Nanobody binder for the YggU-like protein of Pleosporineae: replacements at the interface

The target is a YggU-like protein from Pleosporineae, and the sequence used here may be one domain of a longer protein. The binder is a nanobody of 114 residues, numbered in sequence along the chain rather than by an antibody scheme. All structures and all changes in binding described on this page are computed by a structure prediction model, not measured.

Target sequence: MSTPAIRFVAARGPKGQTLATIQLLCHVKPGVSANREGIGSVSDELIQVCVAAQAREGEANKAVREVIADALKVPKSDVDIAKGMKSREKAVAVNLTNTIGTPEEEVE

Starting nanobody sequence: QVQLVESGGGLVQVGGSLRLSCVVSGSRGKLQLVGWYRQAPGKRREMVADILSASIINYAGSVKGRFTISRDNAKKTSYLQMNNVKPEDTGVYYCRLVRSLEYWGQGTQVTVSS

The two are predicted to dock like this:
């Protein structure tokens, strides 16, 4: 059984607070034209992320964070490359806590 | 409390169409990760479609090209448009919302008849 491309990952912050975090398993396609940056194909296993940046690790990682942040409408600071910093296959963690709040803040 | 209520299920002919709705109540925020799952008799519950954003949507291979998931955050509602249905699509369909917690609806029955 393969790991799903989109999964909920409950986590604790540095102060013990609960964080609403989603992990995205991404495959990076570098070197596309700027007008083709964005989310490519989506499957059970992978989300293709197309970036104009070359396959240099720092440039690609920054571009991936920006594409994901834009797609989810969250600040870039809430998007981190959790695994695969030097790989085209990356686990991208997205902190949704600021968007959806804590469990107490979710309920009216 | 957060509640999810599915509707729109019922009997549909092979090749026909059906639209399922899932209304979320008791939640303050936008619908972030919404999914539709189904369970056929004698089988495990399986993912049908997940929507995280307009550009990040995943479908099970068996429904890709036939089903469309969408959401309307203003109405706190998710939709599953089922086209060209097949007997294999028969089952109970559940809406799933993931935010800081995971929430499920009670399900709506879809039965595909020939």
């Amino acid at each position: 059984m393969s790991t799903p491309a989109i999964r909920f990952v409950a986590a604790r912050g540095p102060k013990g607070q609960t964080l609403a975090t989603i992990q995205l398993l991404c495959h990076v396609k570098p070197g596309v034209s700027a007008n083709r940056e964005g989310i490519g194909s989506v499957s059970d296993e992978l989300i293709q992320v197309c970036v104009a940046a070359q396959a240099r690790e720092g440039e690609a990682n920054k571009a991936v964070r920006e594409v994901i942040a834009d797609a989810l409408k969250v600040p870039k600071s809430d998007v981190d490359i959790a695994k695969g910093m030097k790989s085209r296959e990356k686990a991208v963690a997205v902190n949704l806590t600021n968007t959806i709040g804590t469990p107490e803040e979710e309920v009216e | 409390q957060v509640q999810l209520v599915e509707s729109g299920g019922g009997l549909v002919q092979v090749g026909g169409s059906l639209r399922l709705s899932c209304v979320v109540s008791g939640s303050r925020g936008k619908l972030q990760l919404v999914g539709w799952y189904r369970q056929a008799p004698g089988k495990r519950r399986e993912m049908v479609a997940d929507i995280l954003s307009a550009s990040i949507i995943n479908y099970a291979g068996s429904v890709k090209g036939r089903f469309t998931i969408s959401r309307d955050n203003a109405k706190k509602t998710s939709y599953l448009q089922m086209n060209n249905v097949k007997p294999e699509d028969t089952g109970v369909y559940y809406c799933r919302l993931v935010r800081s917690l995971e929430y499920w609806g009670q399900g709506t029955q879809v039965t595909v008849s020939s």

In the predicted starting complex, the nanobody uses all three CDR loops, and the target offers two different surfaces. The first is greasy, built largely from strand residues such as Ile6, Phe8, Ile22, Leu24 and Ile39, with Leu72 and Leu96 nearby. Binder Leu33 (CDR1) sits against target Ile6 and Ile22, binder Leu52 (CDR2) against Ile22, Leu24 and Leu72, binder Ser55 and Ile56 (CDR2) against Ile39, and binder Val98 (CDR3) against Phe8. The second surface is the acidic C-terminal end, with Glu105, Glu106 and Glu108. Here binder Arg28 (CDR1) hydrogen-bonds to the backbone of Glu105, while Ser100 and Tyr103 (CDR3) hydrogen-bond to Glu106 and Arg99 (CDR3) to the backbone of Ile100. At the edges, binder Ser53 (CDR2) hydrogen-bonds to the backbone of Ala71, binder Asn58 (CDR2) bonds to Asp44, and binder Gln32 (CDR1) lies on Leu96. This design is the first incumbent.

The first candidate has one replacement in CDR2, leucine 52 to phenylalanine. It appears strongly detrimental to predicted binding, and the incumbent stays. Leu52 fills a greasy spot between target Ile22, Leu24 and Leu72. Phenylalanine is greasy too, but larger and aromatic, and the model no longer places the complex with any confidence. A plausible reading is that the spot has no room for the bulkier ring.

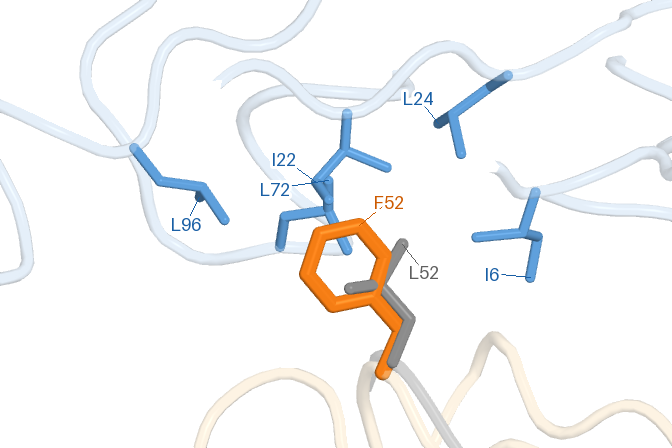
Leucine 52 to phenylalanine near target Ile6, Ile22, Leu24, Leu72 and Leu96, with the old side chain gray, the new one orange and the target's residues blue. Only one of the repeated predictions is pictured each time, with dashes for its possible hydrogen bonds; the discussion ignores those that don't recur across predictions.

The next candidate replaces glycine 26 to alanine, at the start of CDR1. The variant shows essentially unchanged predicted binding, so it is not carried forward. Gly26 has only slight contact with target Glu106, Val107 and Glu108, and Ala26 has no lasting contact at all, though binder Arg28 now also touches Glu105. One added methyl group probably matters little at a position that contributes so little here.

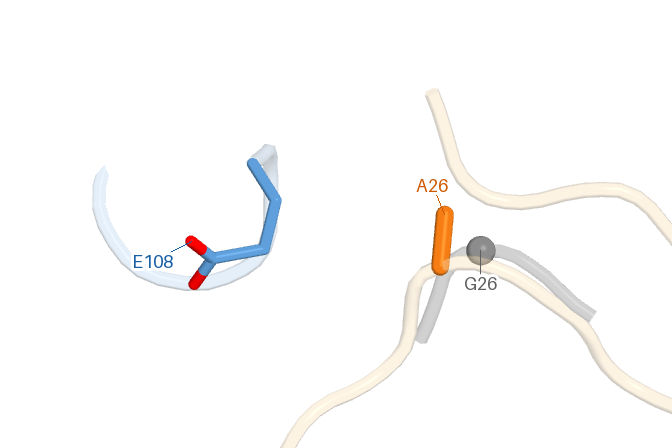
Glycine 26 to alanine, with target Glu108.

Arginine 28 to lysine, also in CDR1, is the next replacement. The prediction for the binder is that it binds the target no differently, and the incumbent keeps Arg28. Lys28 retains the hydrogen bond to the backbone of Glu105, touches target residues 105 to 108, and adds a backbone-to-backbone hydrogen bond with Glu106. Elsewhere, binder Lys76 forms a salt bridge with Glu108. The likely common factor is positive charge, which both side chains bring to an acidic stretch; why the additional contacts bring no predicted gain is not clear from the pose.

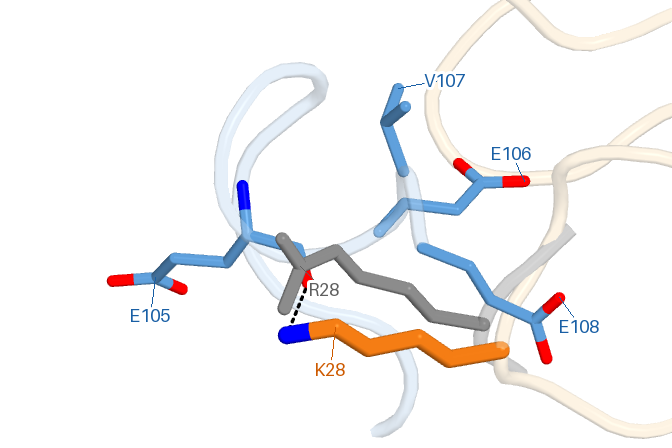
Arginine 28 to lysine, with target Glu105, Glu106, Val107 and Glu108.

The following candidate combines leucine 33 to arginine in CDR1 with serine 100 to proline in CDR3. The likely effect of the pair is that binding gets much weaker, by prediction, and the incumbent is kept. Leu33 rests on target Ile6 and Ile22, where a charged arginine is poorly suited. Ser100 hydrogen-bonds to Glu106 through both its side chain and its backbone, and proline has no hydroxyl to offer. Either change could plausibly hurt, but they are made together, the variant has no reliable pose, and the damage cannot be divided between them.

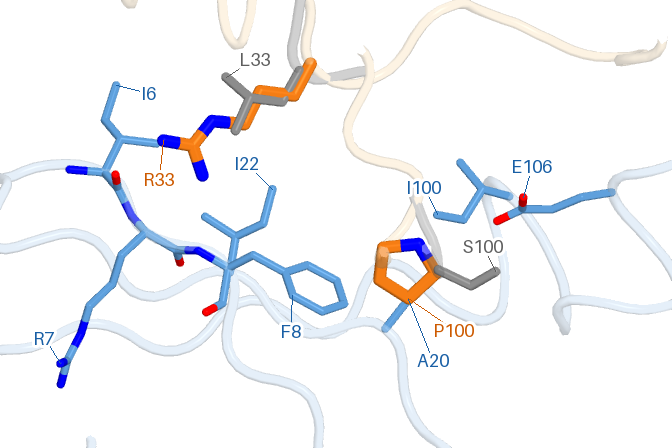
Serine 100 to proline and leucine 33 to arginine, the variant laid onto the earlier design's pose, with target Ile6, Arg7, Phe8, Ala20, Ile22, Ile100 and Glu106.

Next comes glutamine 32 to phenylalanine in CDR1. The predicted effect on binding is positive, and this candidate becomes the incumbent. Gln32 touches only target Leu96, whereas Phe32 reaches Ile22, Val74, Leu96 and Ile100. A greasy aromatic ring probably suits these neighbors better than a polar amide. Around it, binder Gly26 pairs backbone to backbone with Glu108, Ser27 hydrogen-bonds to Glu106, and Val98 also meets Ile22, while Arg99 gives up its bond to the backbone of Ile100.

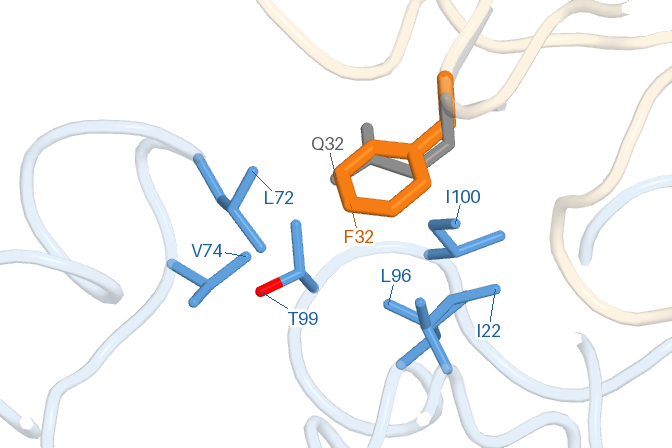
Glutamine 32 to phenylalanine, with target Ile22, Leu72, Val74, Leu96, Thr99 and Ile100.

The candidate built on that design changes glycine 29 to leucine in CDR1. It appears detrimental to predicted binding, and the incumbent stands. Gly29 has no lasting contact with the target, and Leu29 gains one, against Glu106. Meanwhile three hydrogen bonds from its neighbors vanish: Gly26 to Glu108, Ser27 to Glu106, and Arg28 to the backbone of Glu105. A greasy side chain beside an acidic residue is probably poor payment for those polar contacts.

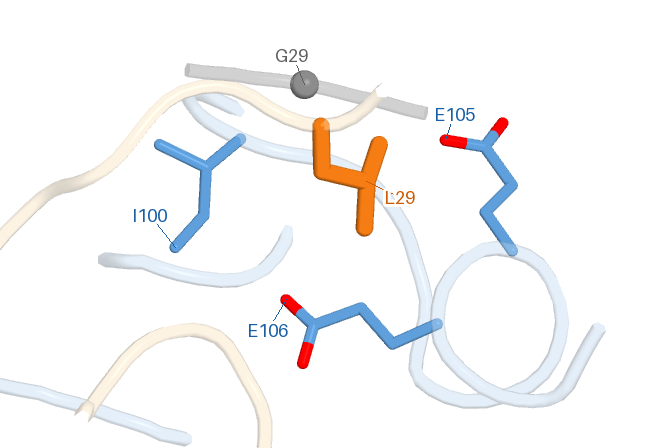
Glycine 29 to leucine, with target Ile100, Glu105 and Glu106.

Two replacements come together next: glycine 26 to aspartate in CDR1 and leucine 52 to asparagine in CDR2. The variant shows greatly reduced predicted binding and is dropped. Gly26 now pairs with the backbone of Glu108, and aspartate would bring negative charge toward an already acidic stretch. Leu52 lies on Leu24 and Leu72, where asparagine is polar and shorter on greasy reach. Both are reasonable suspects, but the pose is unreliable and the pair leaves their shares unknown.

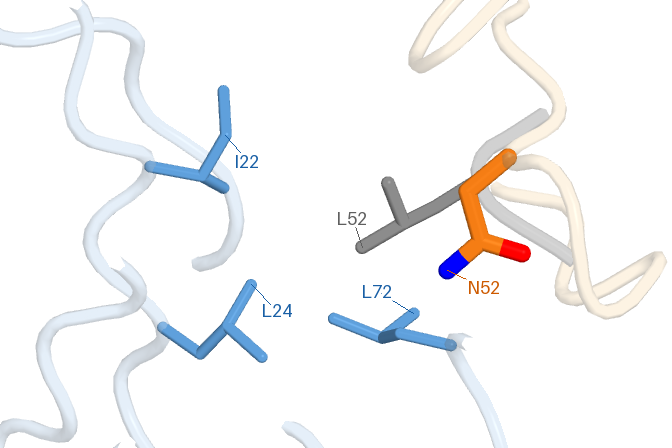
Leucine 52 to asparagine, the variant laid onto the earlier design's pose, with target Ile22, Leu24 and Leu72.

Another paired candidate carries lysine 30 to arginine in CDR1 and serine 55 to threonine in CDR2. The prediction for the binder is that the pair makes it bind the target better, and it becomes the incumbent. Lys30 has no lasting contact, while Arg30 hydrogen-bonds to the backbone of target Leu72 and Lys73 and lies against Lys73. Residue 55 touches Ile39 both before and after, with threonine bringing one more methyl group. The new contacts are at Arg30, which makes it the more visible change, but no variant separates the two.

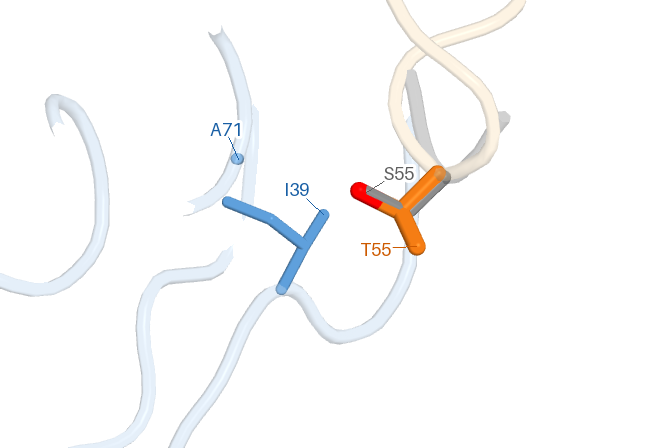
Serine 55 to threonine, with target Ile39 and Ala71.

Serine 53 to phenylalanine, in CDR2, follows. The likely effect is that predicted binding gets much weaker, so the incumbent remains. In the current pose Ser53 only grazes target Ala71 and Leu72. With Phe53 the model finds no trustworthy placement, perhaps because a large ring crowds a place that a small residue fits.

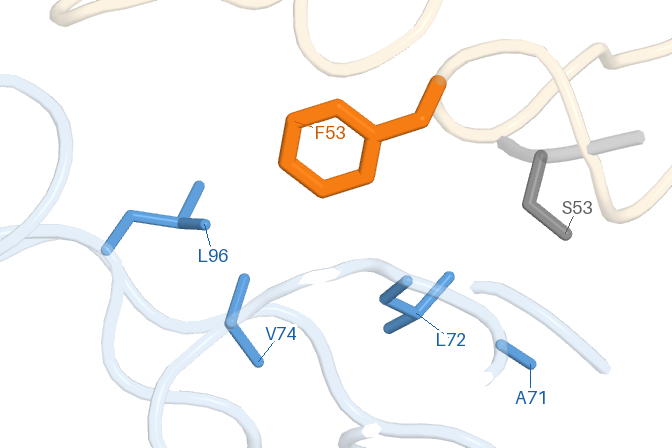
Serine 53 to phenylalanine, with target Ala71, Leu72, Val74 and Leu96.

The same position changes again in the next candidate, serine 53 to tyrosine, together with tyrosine 59 to lysine, also in CDR2. The predicted effect on binding is strongly negative, and the incumbent is unchanged. Tyr53 does make contact, with Leu72 and Lys73, and Thr55 and Ile56 pick up contacts with Ala71 and Ile47. However, Arg30 loses both hydrogen bonds to the backbone of Leu72 and Lys73, and Leu33 loses Ile22. Residue 59 has only a light touch on Asp44 in either form. Bulk at 53 may again be the problem, displacing better contacts nearby, though the paired change keeps this uncertain.

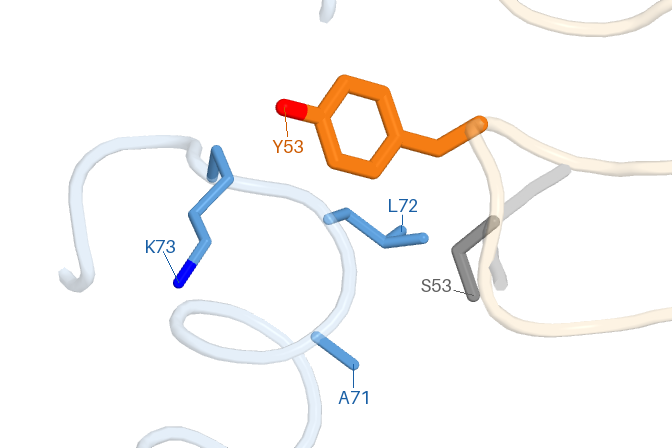
Serine 53 to tyrosine, with target Ala71, Leu72 and Lys73.

The next pair is isoleucine 56 to glutamate in CDR2 and arginine 99 to tyrosine in CDR3. Together they appear severely detrimental to predicted binding, and the incumbent holds. Ile56 rests on greasy Ile39, a poor partner for a charged glutamate. Arg99 forms a salt bridge with Glu106 and lies on Ile100, and tyrosine has no positive charge to keep that bridge. The two losses are plausible causes, but they are not separated, and the variant's pose is too uncertain to read.

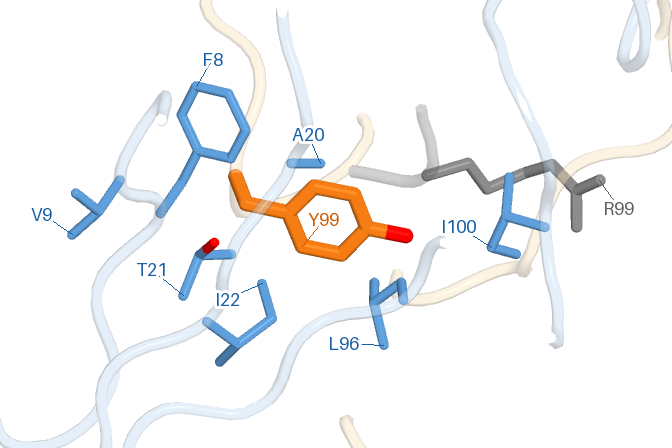
Arginine 99 to tyrosine, the variant laid onto the earlier design's pose, with target Phe8, Val9, Ala20, Thr21, Ile22, Leu96 and Ile100.

Serine 27 to asparagine, in CDR1, is the next replacement. The variant shows about the same predicted binding, and the incumbent keeps Ser27. Ser27 hydrogen-bonds to Glu106; Asn27 has only light contact with Glu106 and Glu108. The bond disappears at no visible cost, which suggests that it adds little on a surface where other binder residues already hold Glu106.

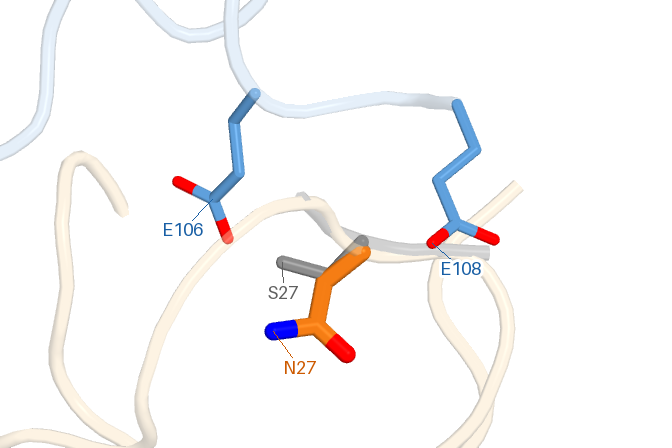
Serine 27 to asparagine, with target Glu106 and Glu108.

The next candidate returns to CDR2 with leucine 52 to methionine. The prediction is that this makes the nanobody bind the target worse, and the replacement is not kept. Leu52 touches Leu24 and Leu72, and Met52 touches these as well as Ile6 and Ile22. More greasy contact would normally look favorable, so the contacts do not explain the result. It does suggest that being greasy is not enough at this position.

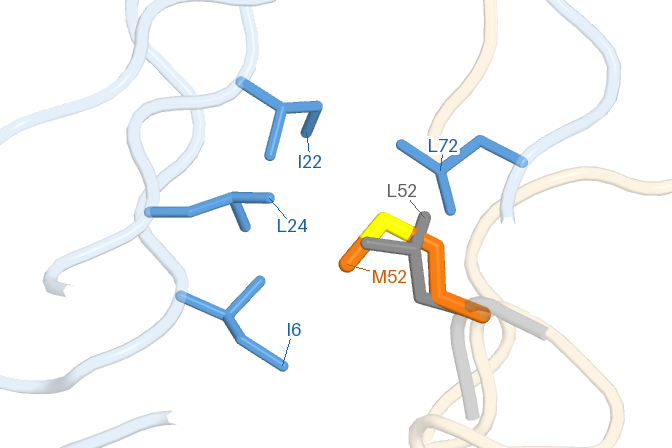
Leucine 52 to methionine, with target Ile6, Ile22, Leu24 and Leu72.

Arginine 30 to isoleucine, in CDR1, comes next. The likely effect is much weaker predicted binding, and Arg30 stays in the incumbent. Arg30 hydrogen-bonds to the backbone of Leu72 and Lys73. Isoleucine's side chain cannot form hydrogen bonds, which may account for part of the loss, although without a dependable pose the rest stays open.

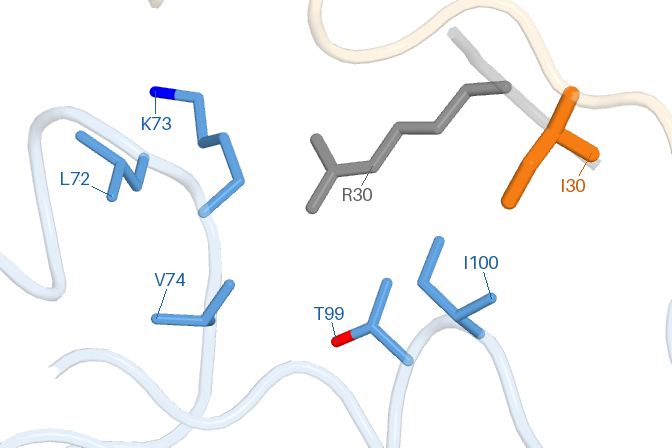
Arginine 30 to isoleucine, the variant laid onto the earlier design's pose, with target Leu72, Lys73, Val74, Thr99 and Ile100.

Asparagine 58 to threonine, near the end of CDR2, follows. The predicted effect on binding is positive, and the candidate becomes the incumbent. Asn58 hydrogen-bonds to Asp44, to both its side chain and its backbone, and touches Val42 and Ser43. Thr58 gives up those bonds and instead lies against Ile6, Ser43 and Asp44. Nearby, Ile56 gains Ile47 and Ser100 gains Thr102. Threonine's methyl group probably suits the greasy side of this spot, enough to outweigh the lost polar contacts.

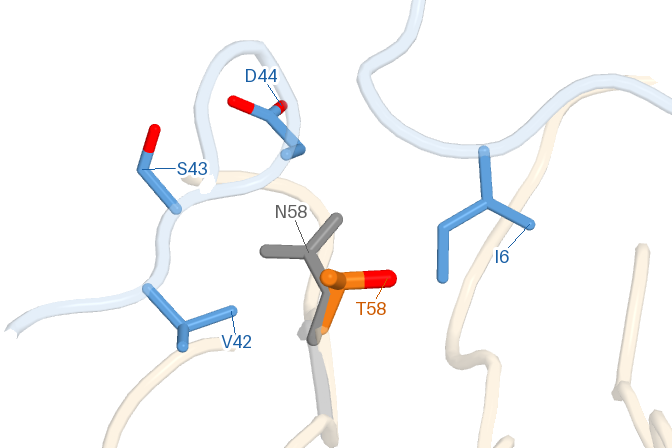
Asparagine 58 to threonine, with target Ile6, Val42, Ser43 and Asp44.

The next candidate pairs glycine 26 to tyrosine in CDR1 with arginine 96 to glycine at the start of CDR3. The two together appear strongly detrimental to predicted binding, and the incumbent is retained. Tyr26 lies on Ile100, but the backbone pairing of residue 26 with Glu108 is gone, and Arg28 loses several contacts with Glu106 and Val107. Arg96 only grazes Phe8, and Gly96 has no lasting contact. The whole pose shifts, and binder Leu33, Leu52 and Leu97 find new greasy neighbors without rescuing the prediction. A large side chain at 26 may disturb the acidic-end contacts, but the pair does not prove it.

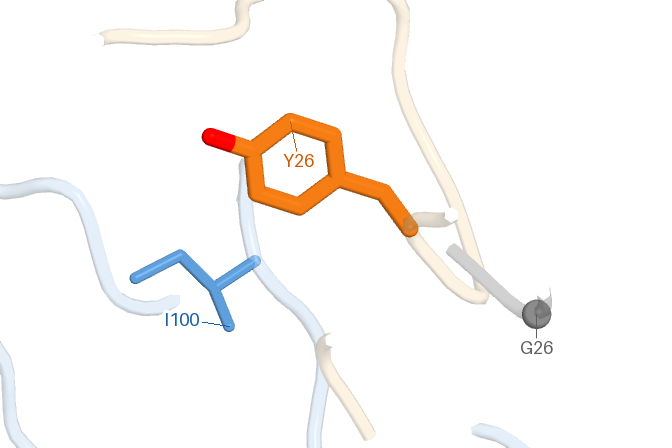
Glycine 26 to tyrosine, the old binder laid onto the new pose, with target Ile100.

The overall best is therefore the incumbent with Phe32, Arg30, Thr55 and Thr58, predicted to bind far better than the starting design.

Final nanobody sequence: QVQLVESGGGLVQVGGSLRLSCVVSGSRGRLFLVGWYRQAPGKRREMVADILSATIITYAGSVKGRFTISRDNAKKTSYLQMNNVKPEDTGVYYCRLVRSLEYWGQGTQVTVSS

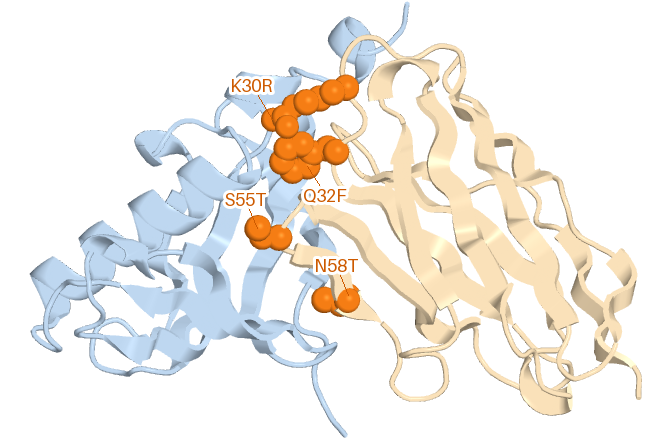
The whole final complex, target pale blue and binder pale orange, with the side chains that differ from the start as orange spheres.

The predictions favor a binder that matches the target's two surfaces. On the greasy one, position 32 favors an aromatic ring over glutamine, and position 52 favors leucine itself: phenylalanine and methionine both do worse alone, and asparagine fails as part of a pair. Leu33, Ile56 and Val98 also line this surface. Charge at 33 or 56 looks unwise, though it is tried only in pairs. Position 58 favors threonine over asparagine, a case where packing seems worth more than hydrogen bonds.

At the acidic end, positive charge at 28 fits as either arginine or lysine. Arg99, Ser100 and Tyr103 all engage Glu106 in the final pose, so keeping them is sensible, even if no single replacement tests them. Arginine at 30 reaches the backbone of Leu72 and Lys73 and is strongly preferred to isoleucine; its advantage over lysine is seen only alongside threonine 55.

The loops also need small residues in places. Position 29 favors glycine over leucine, and position 53 favors serine over large aromatics. Position 26 accepts alanine in the starting design, while aspartate and tyrosine appear only in failing pairs, so caution there is reasonable but unproven. Position 27 tolerates serine or asparagine. Above all, a new contact is not a gain in itself: several replacements here add contacts and are still predicted to bind worse.